Target, a DUF424 family protein from Infirmifilum: MRRIAVKVHTSGQYTLLAMCDEDLLGKEVNHGRVRVKFTEGFFGDNLLDPDSPELDAMLARADSITAFGRTCVERLARTFPSVSEAMIEVGGIPHVQIFKVPFE

Starting nanobody: QVQLQESGGGLVQPGGSLRLSCAASGSISGTLFIGWYRQAPGKQREQVATIALLGRLVYADSVKGRFTISRDNAKNTVYLQMNSLKPEDTAVYYCNAYIIDVDDDFYISWGQGTQVTVSS

In silico complex, binder last:
């Protein structure tokens, strides 16, 4: 079972959850002039099972989510119905960016 | 580090238009995403319009069809064209960028905000 790397980034009141498939760590991809490096600094070295309760809690608390890889995108599609419409490919890697809408 | 400066806010009547600018002190071509958030008194800060990877545009449902985000990389500036403004759009608007540099460092940058007031 593939694991995923996760890291929570906080700036003021806002949180971003960065996620990528484990096998992407240390790699980079190019899509035209866009270059994405899958570094531990941004995606972390915390490796989770996609079904773990810890990931469930992180997804619930994040204001936005940046995700790369098939395992990450498939996991997010189970929680966020819009993923199938929002998914793109960057250098052949599935990617989704989710911005949660706050409720009053 | 890249610093962000918003401008273009003000007082406008319902149905009016404003154009916000976010000037960056350096290149924004390497951003993971850059865009606009807003915060009304007593409410949580919310995403309004964002330019994400590969130029993908993401709008909050409440502003779709009324607001347009664009950027000019040569001027290191991001714009938010706001049309058909409603009292509900009244808020402080913040520019925000998530930047990953070539040395694998990242940082989050926020502007100080510009007030938009939509009132008769």
């Amino acid at each position: 079972m593939r694991r995923i790397a996760v890291k929570v980034h906080t700036s003021g009141q806002y949180t971003l959850l960065a996620m990528c498939d484990e096998d992407l760590l240390g790699k980079e991809v190019n899509h035209g002039r866009v270059r994405v490096k899958f570094t531990e600094g941004f995606f972390g070295d915390n490796l989770l099972d996609p079904d773990s309760p810890e990931l469930d809690a992180m997804l619930a608390r994040a204001d936005s989510i940046t995700a790369f890889g098939r395992t990450c995108v498939e996991r997010l599609a189970r929680t966020f119905p819009s993923v199938s419409e929002a998914m793109i490919e960057v250098g052949g890697i599935p990617h989704v960016q989710i911005f949660k809408v706050p409720f009053e | 580090q890249v610093q962000l400066q918003e401008s273009g806010g003000g007082l406008v009547q319902p149905g009016g238009s404003l154009r916000l600018s976010c000037a960056a002190s350096g290149s924004i071509s390497g951003t993971l995403f850059i865009g606009w958030y807003r915060q009304a008194p007593g409410k949580q800060r919310e995403q309004v319009a964002t330019i994400a990877l590969l130029g993908r545009l993401v709008y909050a449902d409440s502003v779709k069809g009324r607001f347009t985000i664009s950027r000019d990389n040569a001027k290191n500036t991001v714009y938010l064209q706001m049309n058909s403004l409603k009292p509900e759009d009244t808020a402080v608007y913040y520019c925000n960028a998530y930047i990953i540099d070539v040395d694998d460092d990242f940082y989050i940058s926020w502007g100080q905000g510009t007030q938009v007031t939509v009132s008769s």

The site is largely a β-sheet face. The target's Tyr14, Leu16, Val34, Val36, Phe68, Ile88 and Phe99 provide hydrophobic surface, with helical Phe42 and positively charged Arg35 and Lys37 alongside. Numbering is sequential along each chain, not an antibody scheme. All structures and effects here come from computation, not experiment.

Together, p.Ile100Met and p.Tyr107Phe are predicted to leave affinity about unchanged. In CDR3, Met100 trades the target's Phe42 for its Val36 and Lys37, apparently an even exchange, while position 107 makes no steady contact either way. The starting design stays.

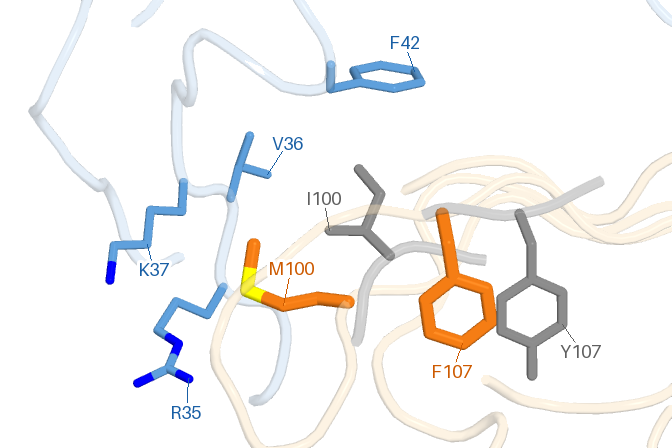
p.Ile100Met and p.Tyr107Phe with target Val36, Lys37 and Phe42 (old side chains gray, new ones orange, target residues blue). Here and below, any dashes link polar atoms that lie close in one sampled model; a bond that most other predictions lack is treated as absent in the text.

In simulations, p.Leu53Trp with p.Leu54Glu binds far less favorably than the start, with no reliable pose. CDR2's Leu53 normally packs against the target's Phe68 and His95, and Leu54 against its His31, Val34, Ile88 and Val90. Added bulk and charge probably suit this greasy patch poorly.

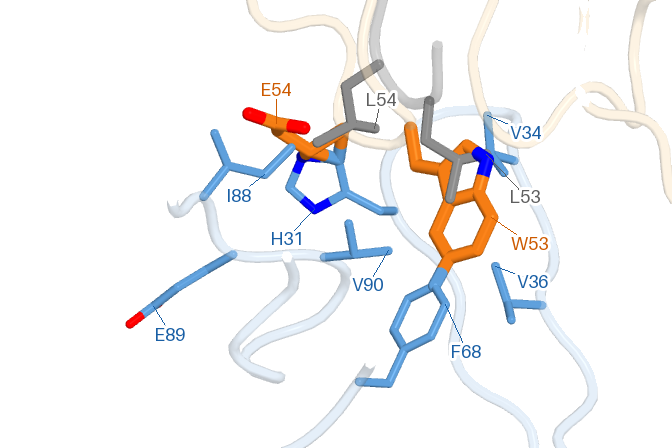
p.Leu53Trp and p.Leu54Glu with target Val34, Phe68 and Ile88.

The variant combining p.Ile99Trp, p.Ile100Met, p.Val102Ser and p.Tyr107Phe is a better predicted binder and becomes the best design so far. Met100 covers the target's Phe42, and Ser102 keeps the backbone hydrogen bond to its Lys37. Trp99 and Phe107 make no steady contact. Comparison with the first variant points to the changes at 99 or 102, but the contacts don't explain the gain.

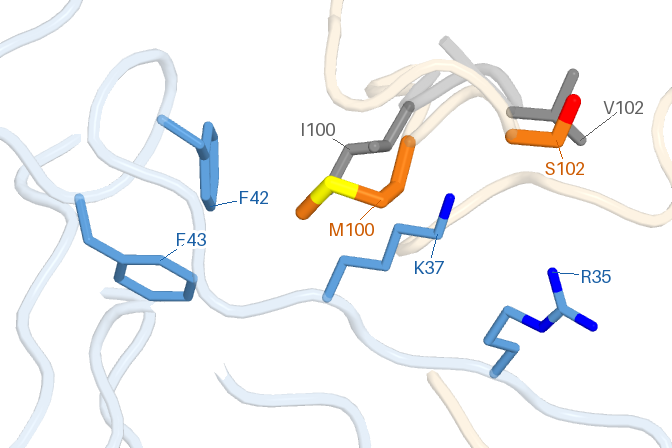
p.Ile100Met and p.Val102Ser with target Lys37 and Phe42.

The set p.Phe33Val, p.Thr50Tyr, p.Tyr98Arg and p.Asp104Ile is computed to be very unfavorable for binding, and docking becomes uncertain. Arginine brings charge to where Tyr98 met the target's Leu16, and isoleucine cannot replace Asp104's salt bridge to the target's Lys37. No single culprit is isolated.

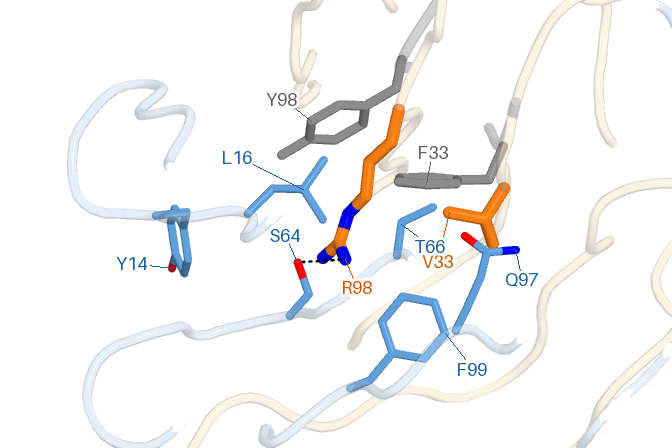
p.Tyr98Arg and p.Phe33Val with target Leu16 and Gln97.

The p.Thr50Glu and p.Leu54Ser mutations sharply compromise predicted affinity, leaving no dependable complex. Thr50 had rested on the target's Phe99, and Leu54 on its His31, Val34 and Ile88. A carboxylate and a small hydroxyl likely make poor substitutes for that packing.

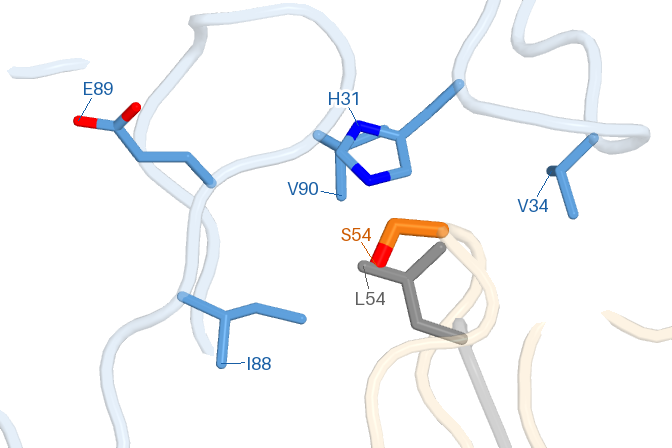
p.Leu54Ser with target His31, Val34 and Ile88.

Modelled with the target, p.Leu53Phe plus p.Ile108Tyr binds much less favorably than the best design so far and finds no convincing pose. The original side chains met the target's Phe68 and His95, and its His9, respectively. Either ring may be too bulky.

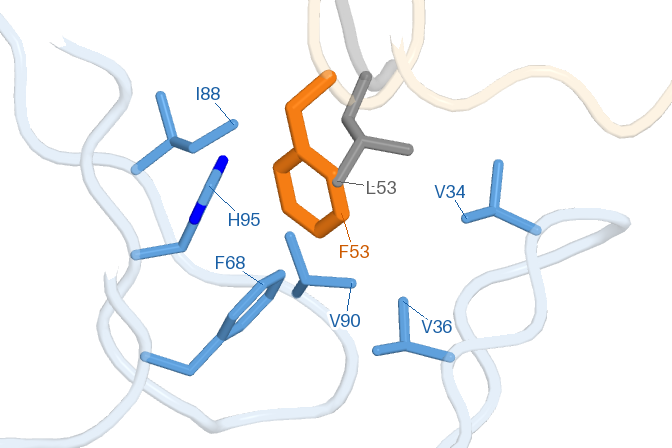
p.Leu53Phe, overlaid on the earlier pose, with target Phe68 and His95.

The p.Leu32Val and p.Leu53Asp variant is a far worse predicted binder, without a trustworthy pose. Valine shortens the side chain that touched the target's Phe42, while aspartate would probably pay to shed water beside the target's Phe68.

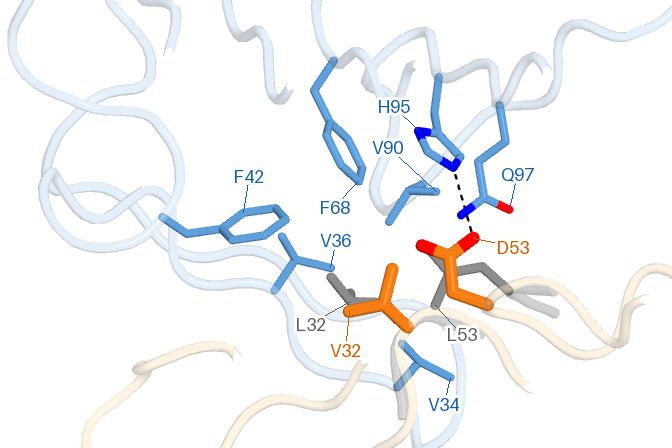
p.Leu53Asp and p.Leu32Val with target Phe42, Phe68 and His95.

Combining p.Leu53Pro, p.Gly55Asp, p.Met100Glu and p.Phe106Leu is strongly unfavorable for predicted binding, and the placement is unresolved. Proline and the loss of glycine could distort CDR2, while Met100 and Phe106 both previously covered the target's Phe42.

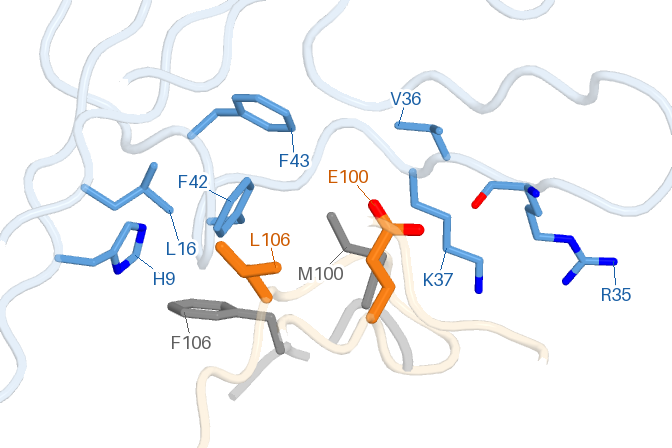
p.Phe106Leu and p.Met100Glu, overlaid on the earlier pose, with target His9 and Phe42.

The mutations p.Phe33Leu, p.Leu54Met, p.Tyr98Ser and p.Ile108Pro greatly reduce expected affinity, with no clear docking. Both rings that touched the target's Leu16 disappear, and proline may disturb the strand facing its His9. The conservative Met54 cannot be judged separately.

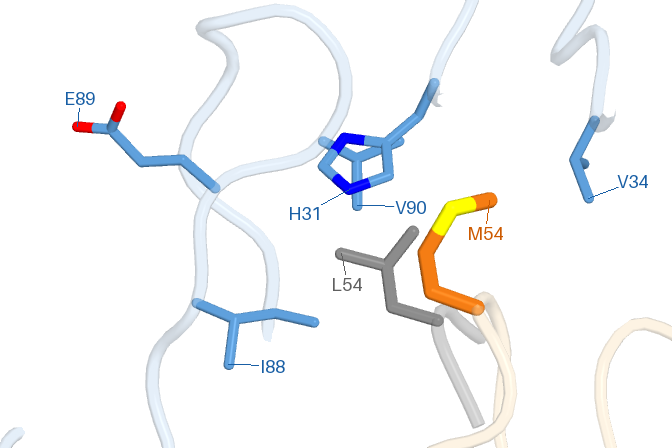
p.Leu54Met with target His31, Val34 and Ile88.

In simulations, p.Leu32Phe, p.Leu53Tyr, p.Leu54Phe and p.Arg56Asn together bind far less favorably, and no credible pose emerges. Arg56 only grazed the target's Ile88, so the larger rings seem likelier causes. Around the target's Val34 and Phe68, shape may matter as much as hydrophobicity.

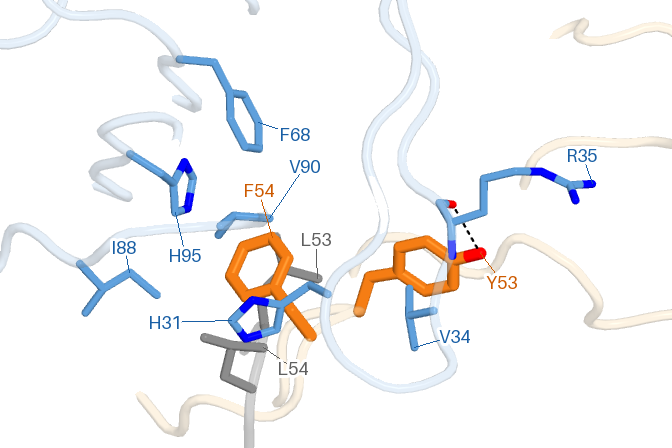
p.Leu54Phe and p.Leu53Tyr with target Val34, Phe68 and Ile88.

With p.Met100Arg and p.Asp104His, the nanobody is a worse predicted binder. Arg100 leaves the target's Phe42 and hydrogen bonds to the backbone of its Arg35, bringing like charges together. His104 swaps the salt bridge to the target's Lys37 for a hydrogen bond, and Ser102 loses its bond there. The electrostatics look less suitable.

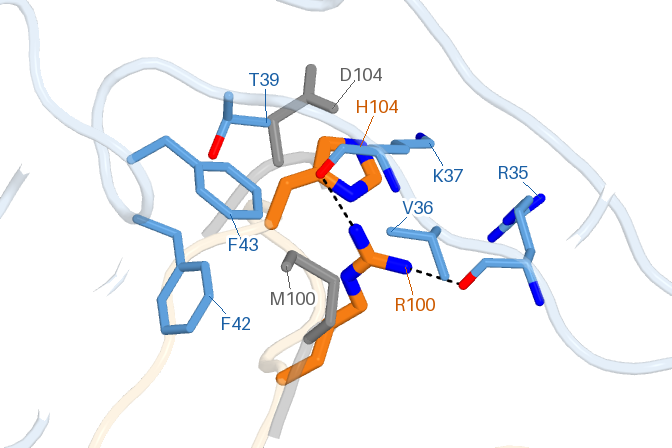
p.Met100Arg and p.Asp104His with target Arg35, Lys37 and Phe42.

The pair p.Phe33Leu and p.Asp104Glu is favorable for predicted binding and is carried forward. Leu33 keeps the target's Gln97 but releases its Leu16, and Glu104 makes no steady contact, so that salt bridge is evidently dispensable. The binder's Met100 gains the target's Val36, and its Arg45 the target's Tyr14, though its Tyr37 loses a hydrogen bond there. Repacking may explain the improvement.

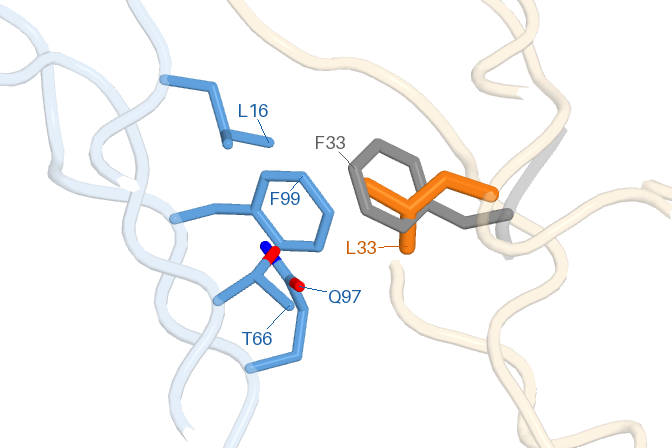
p.Phe33Leu with target Leu16 and Gln97.

The p.Thr31Ser and p.Leu32Glu mutations boost predicted affinity, and both are kept. In CDR1, Ser31 gains a hydrogen bond to the backbone of the target's Arg35, while Glu32 gives up the target's Phe42, as does the binder's Phe106. Met100 adds packing on the target's Phe68 and a backbone-to-backbone bond with its Lys37, and Asp101 meets its Arg35. Closer pairing with this strand plausibly outweighs the losses.

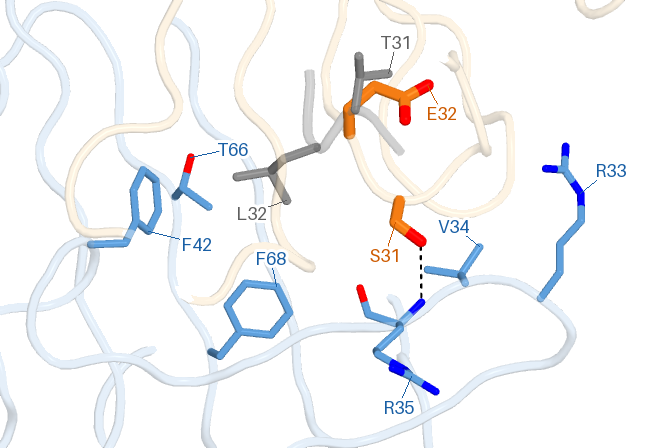
p.Leu32Glu and p.Thr31Ser with target Arg35 and Phe42.

In the model, p.Ser31Leu with p.Met100Glu binds far less favorably than this updated design and lacks a reliable pose. Leucine has no hydroxyl to offer the target's Arg35 backbone, and glutamate probably cannot replace methionine among the target's Val36, Phe42 and Phe68.

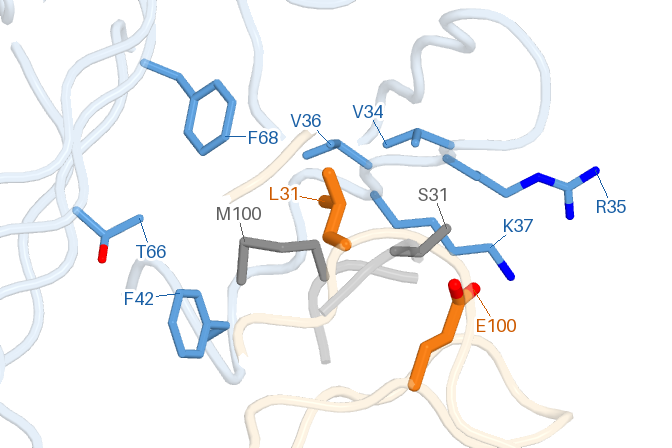
p.Met100Glu and p.Ser31Leu, overlaid on the earlier pose, with target Arg35, Val36 and Phe42.

The p.Ser29Gly, p.Ser31Arg, p.Arg56Lys and p.Tyr98Asn variant is a much worse predicted binder. Arg31 replaces a hydrogen bond with like charge near the target's Arg35. Asn98 merely brushes the target's Leu16, whereas tyrosine packed against its Leu16 and Phe42 and hydrogen bonded to its Thr66 and Gln97. These losses likely dominate, since Lys56 still packs and Ser29 hardly made contact.

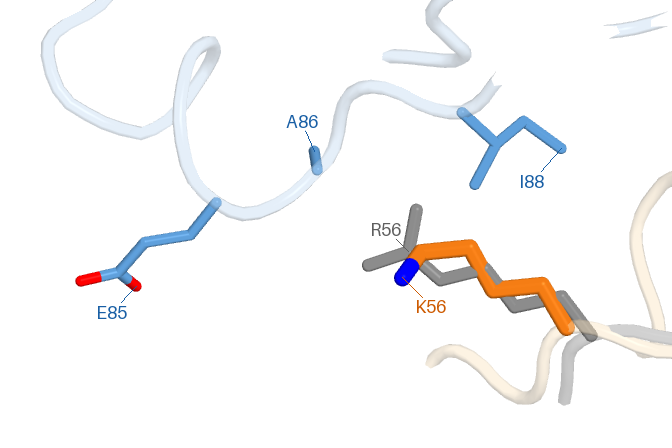
p.Arg56Lys with target Ala86 and Ile88.

Pairing p.Met100Glu with p.Asp105Gly is computed to be highly unfavorable. Glu100 forms a salt bridge with the target's Arg35 but forfeits methionine's packing and backbone bond, and the binder's Asp103 loses its salt bridge to the target's Lys37. Gly105 just skims the target's Thr39. The new ion pair apparently cannot compensate.

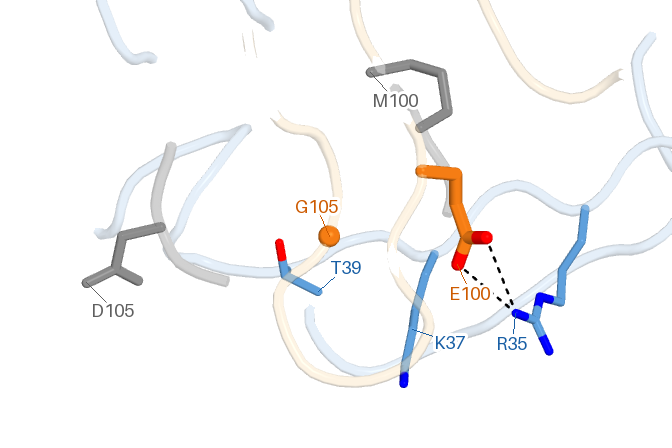
p.Met100Glu and p.Asp105Gly, with the old binder overlaid on the new pose, beside target Arg35, Lys37 and Thr39.

The p.Ser31Asp and p.Leu53Trp mutations severely compromise predicted affinity, leaving the pose uncertain. Aspartate could complement the target's Arg35 in charge, but serine's bond was to the backbone. Tryptophan may again crowd the target's Phe68 and His95.

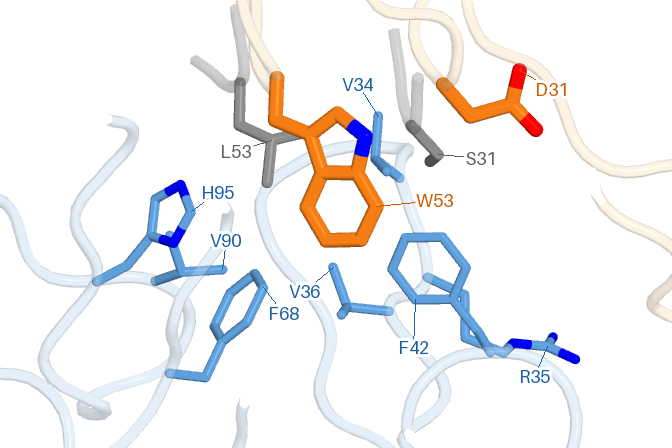
p.Leu53Trp and p.Ser31Asp with target Arg35, Phe68 and His95.

In simulations, p.Asp101Gln with p.Asp105Arg binds much less favorably than the best design so far. Neither new side chain makes steady contact. Asp101's packing on the target's Arg35 disappears, as does Met100's backbone bond to its Lys37. Making CDR3 less acidic probably loosens it from this basic edge.

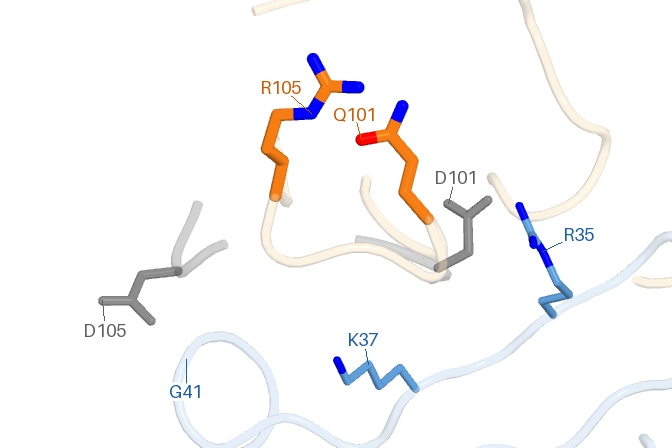
p.Asp101Gln and p.Asp105Arg with target Arg35 and Lys37.

The best design overall carries p.Thr31Ser, p.Leu32Glu, p.Phe33Leu, p.Ile99Trp, p.Ile100Met, p.Val102Ser, p.Asp104Glu and p.Tyr107Phe. It is predicted to bind far better than the start, with a confidently modelled interface.

Final sequence: QVQLQESGGGLVQPGGSLRLSCAASGSISGSELIGWYRQAPGKQREQVATIALLGRLVYADSVKGRFTISRDNAKNTVYLQMNSLKPEDTAVYYCNAYWMDSDEDFFISWGQGTQVTVSS

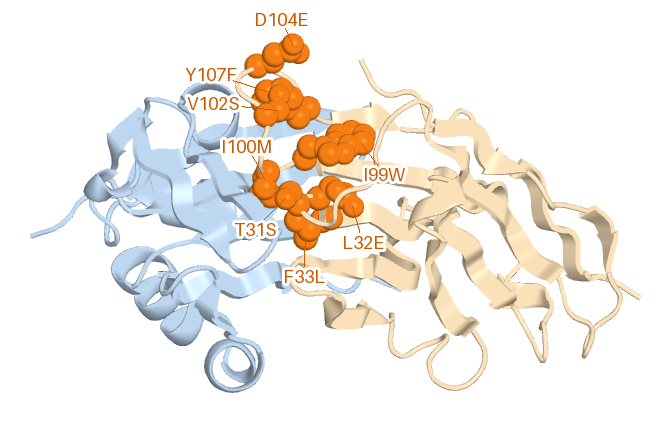
The final complex, with the target pale blue, the binder pale orange and side chains that differ from the start as orange spheres.

The predictions favor leucines at binder positions 53 and 54 for the patch around the target's Phe68 and Ile88, Tyr98 for both packing and hydrogen bonds, and a flexible hydrophobic Met100 among the target's Val36, Phe42 and Phe68. Along the target's Arg35 and Lys37, they favor a small hydroxyl at binder position 31 and acids at 101 and 103. The binder's Tyr37, Arg45 and Trp110 cover the target's Tyr14, while its Gln47, Thr50 and Val58 cover the target's Phe99.

They disfavor rings or charge at binder positions 53 and 54, either charge at 100, losing the ring at 98, and positive charge near the target's Arg35. Since every variant changes several residues, these preferences remain inferences.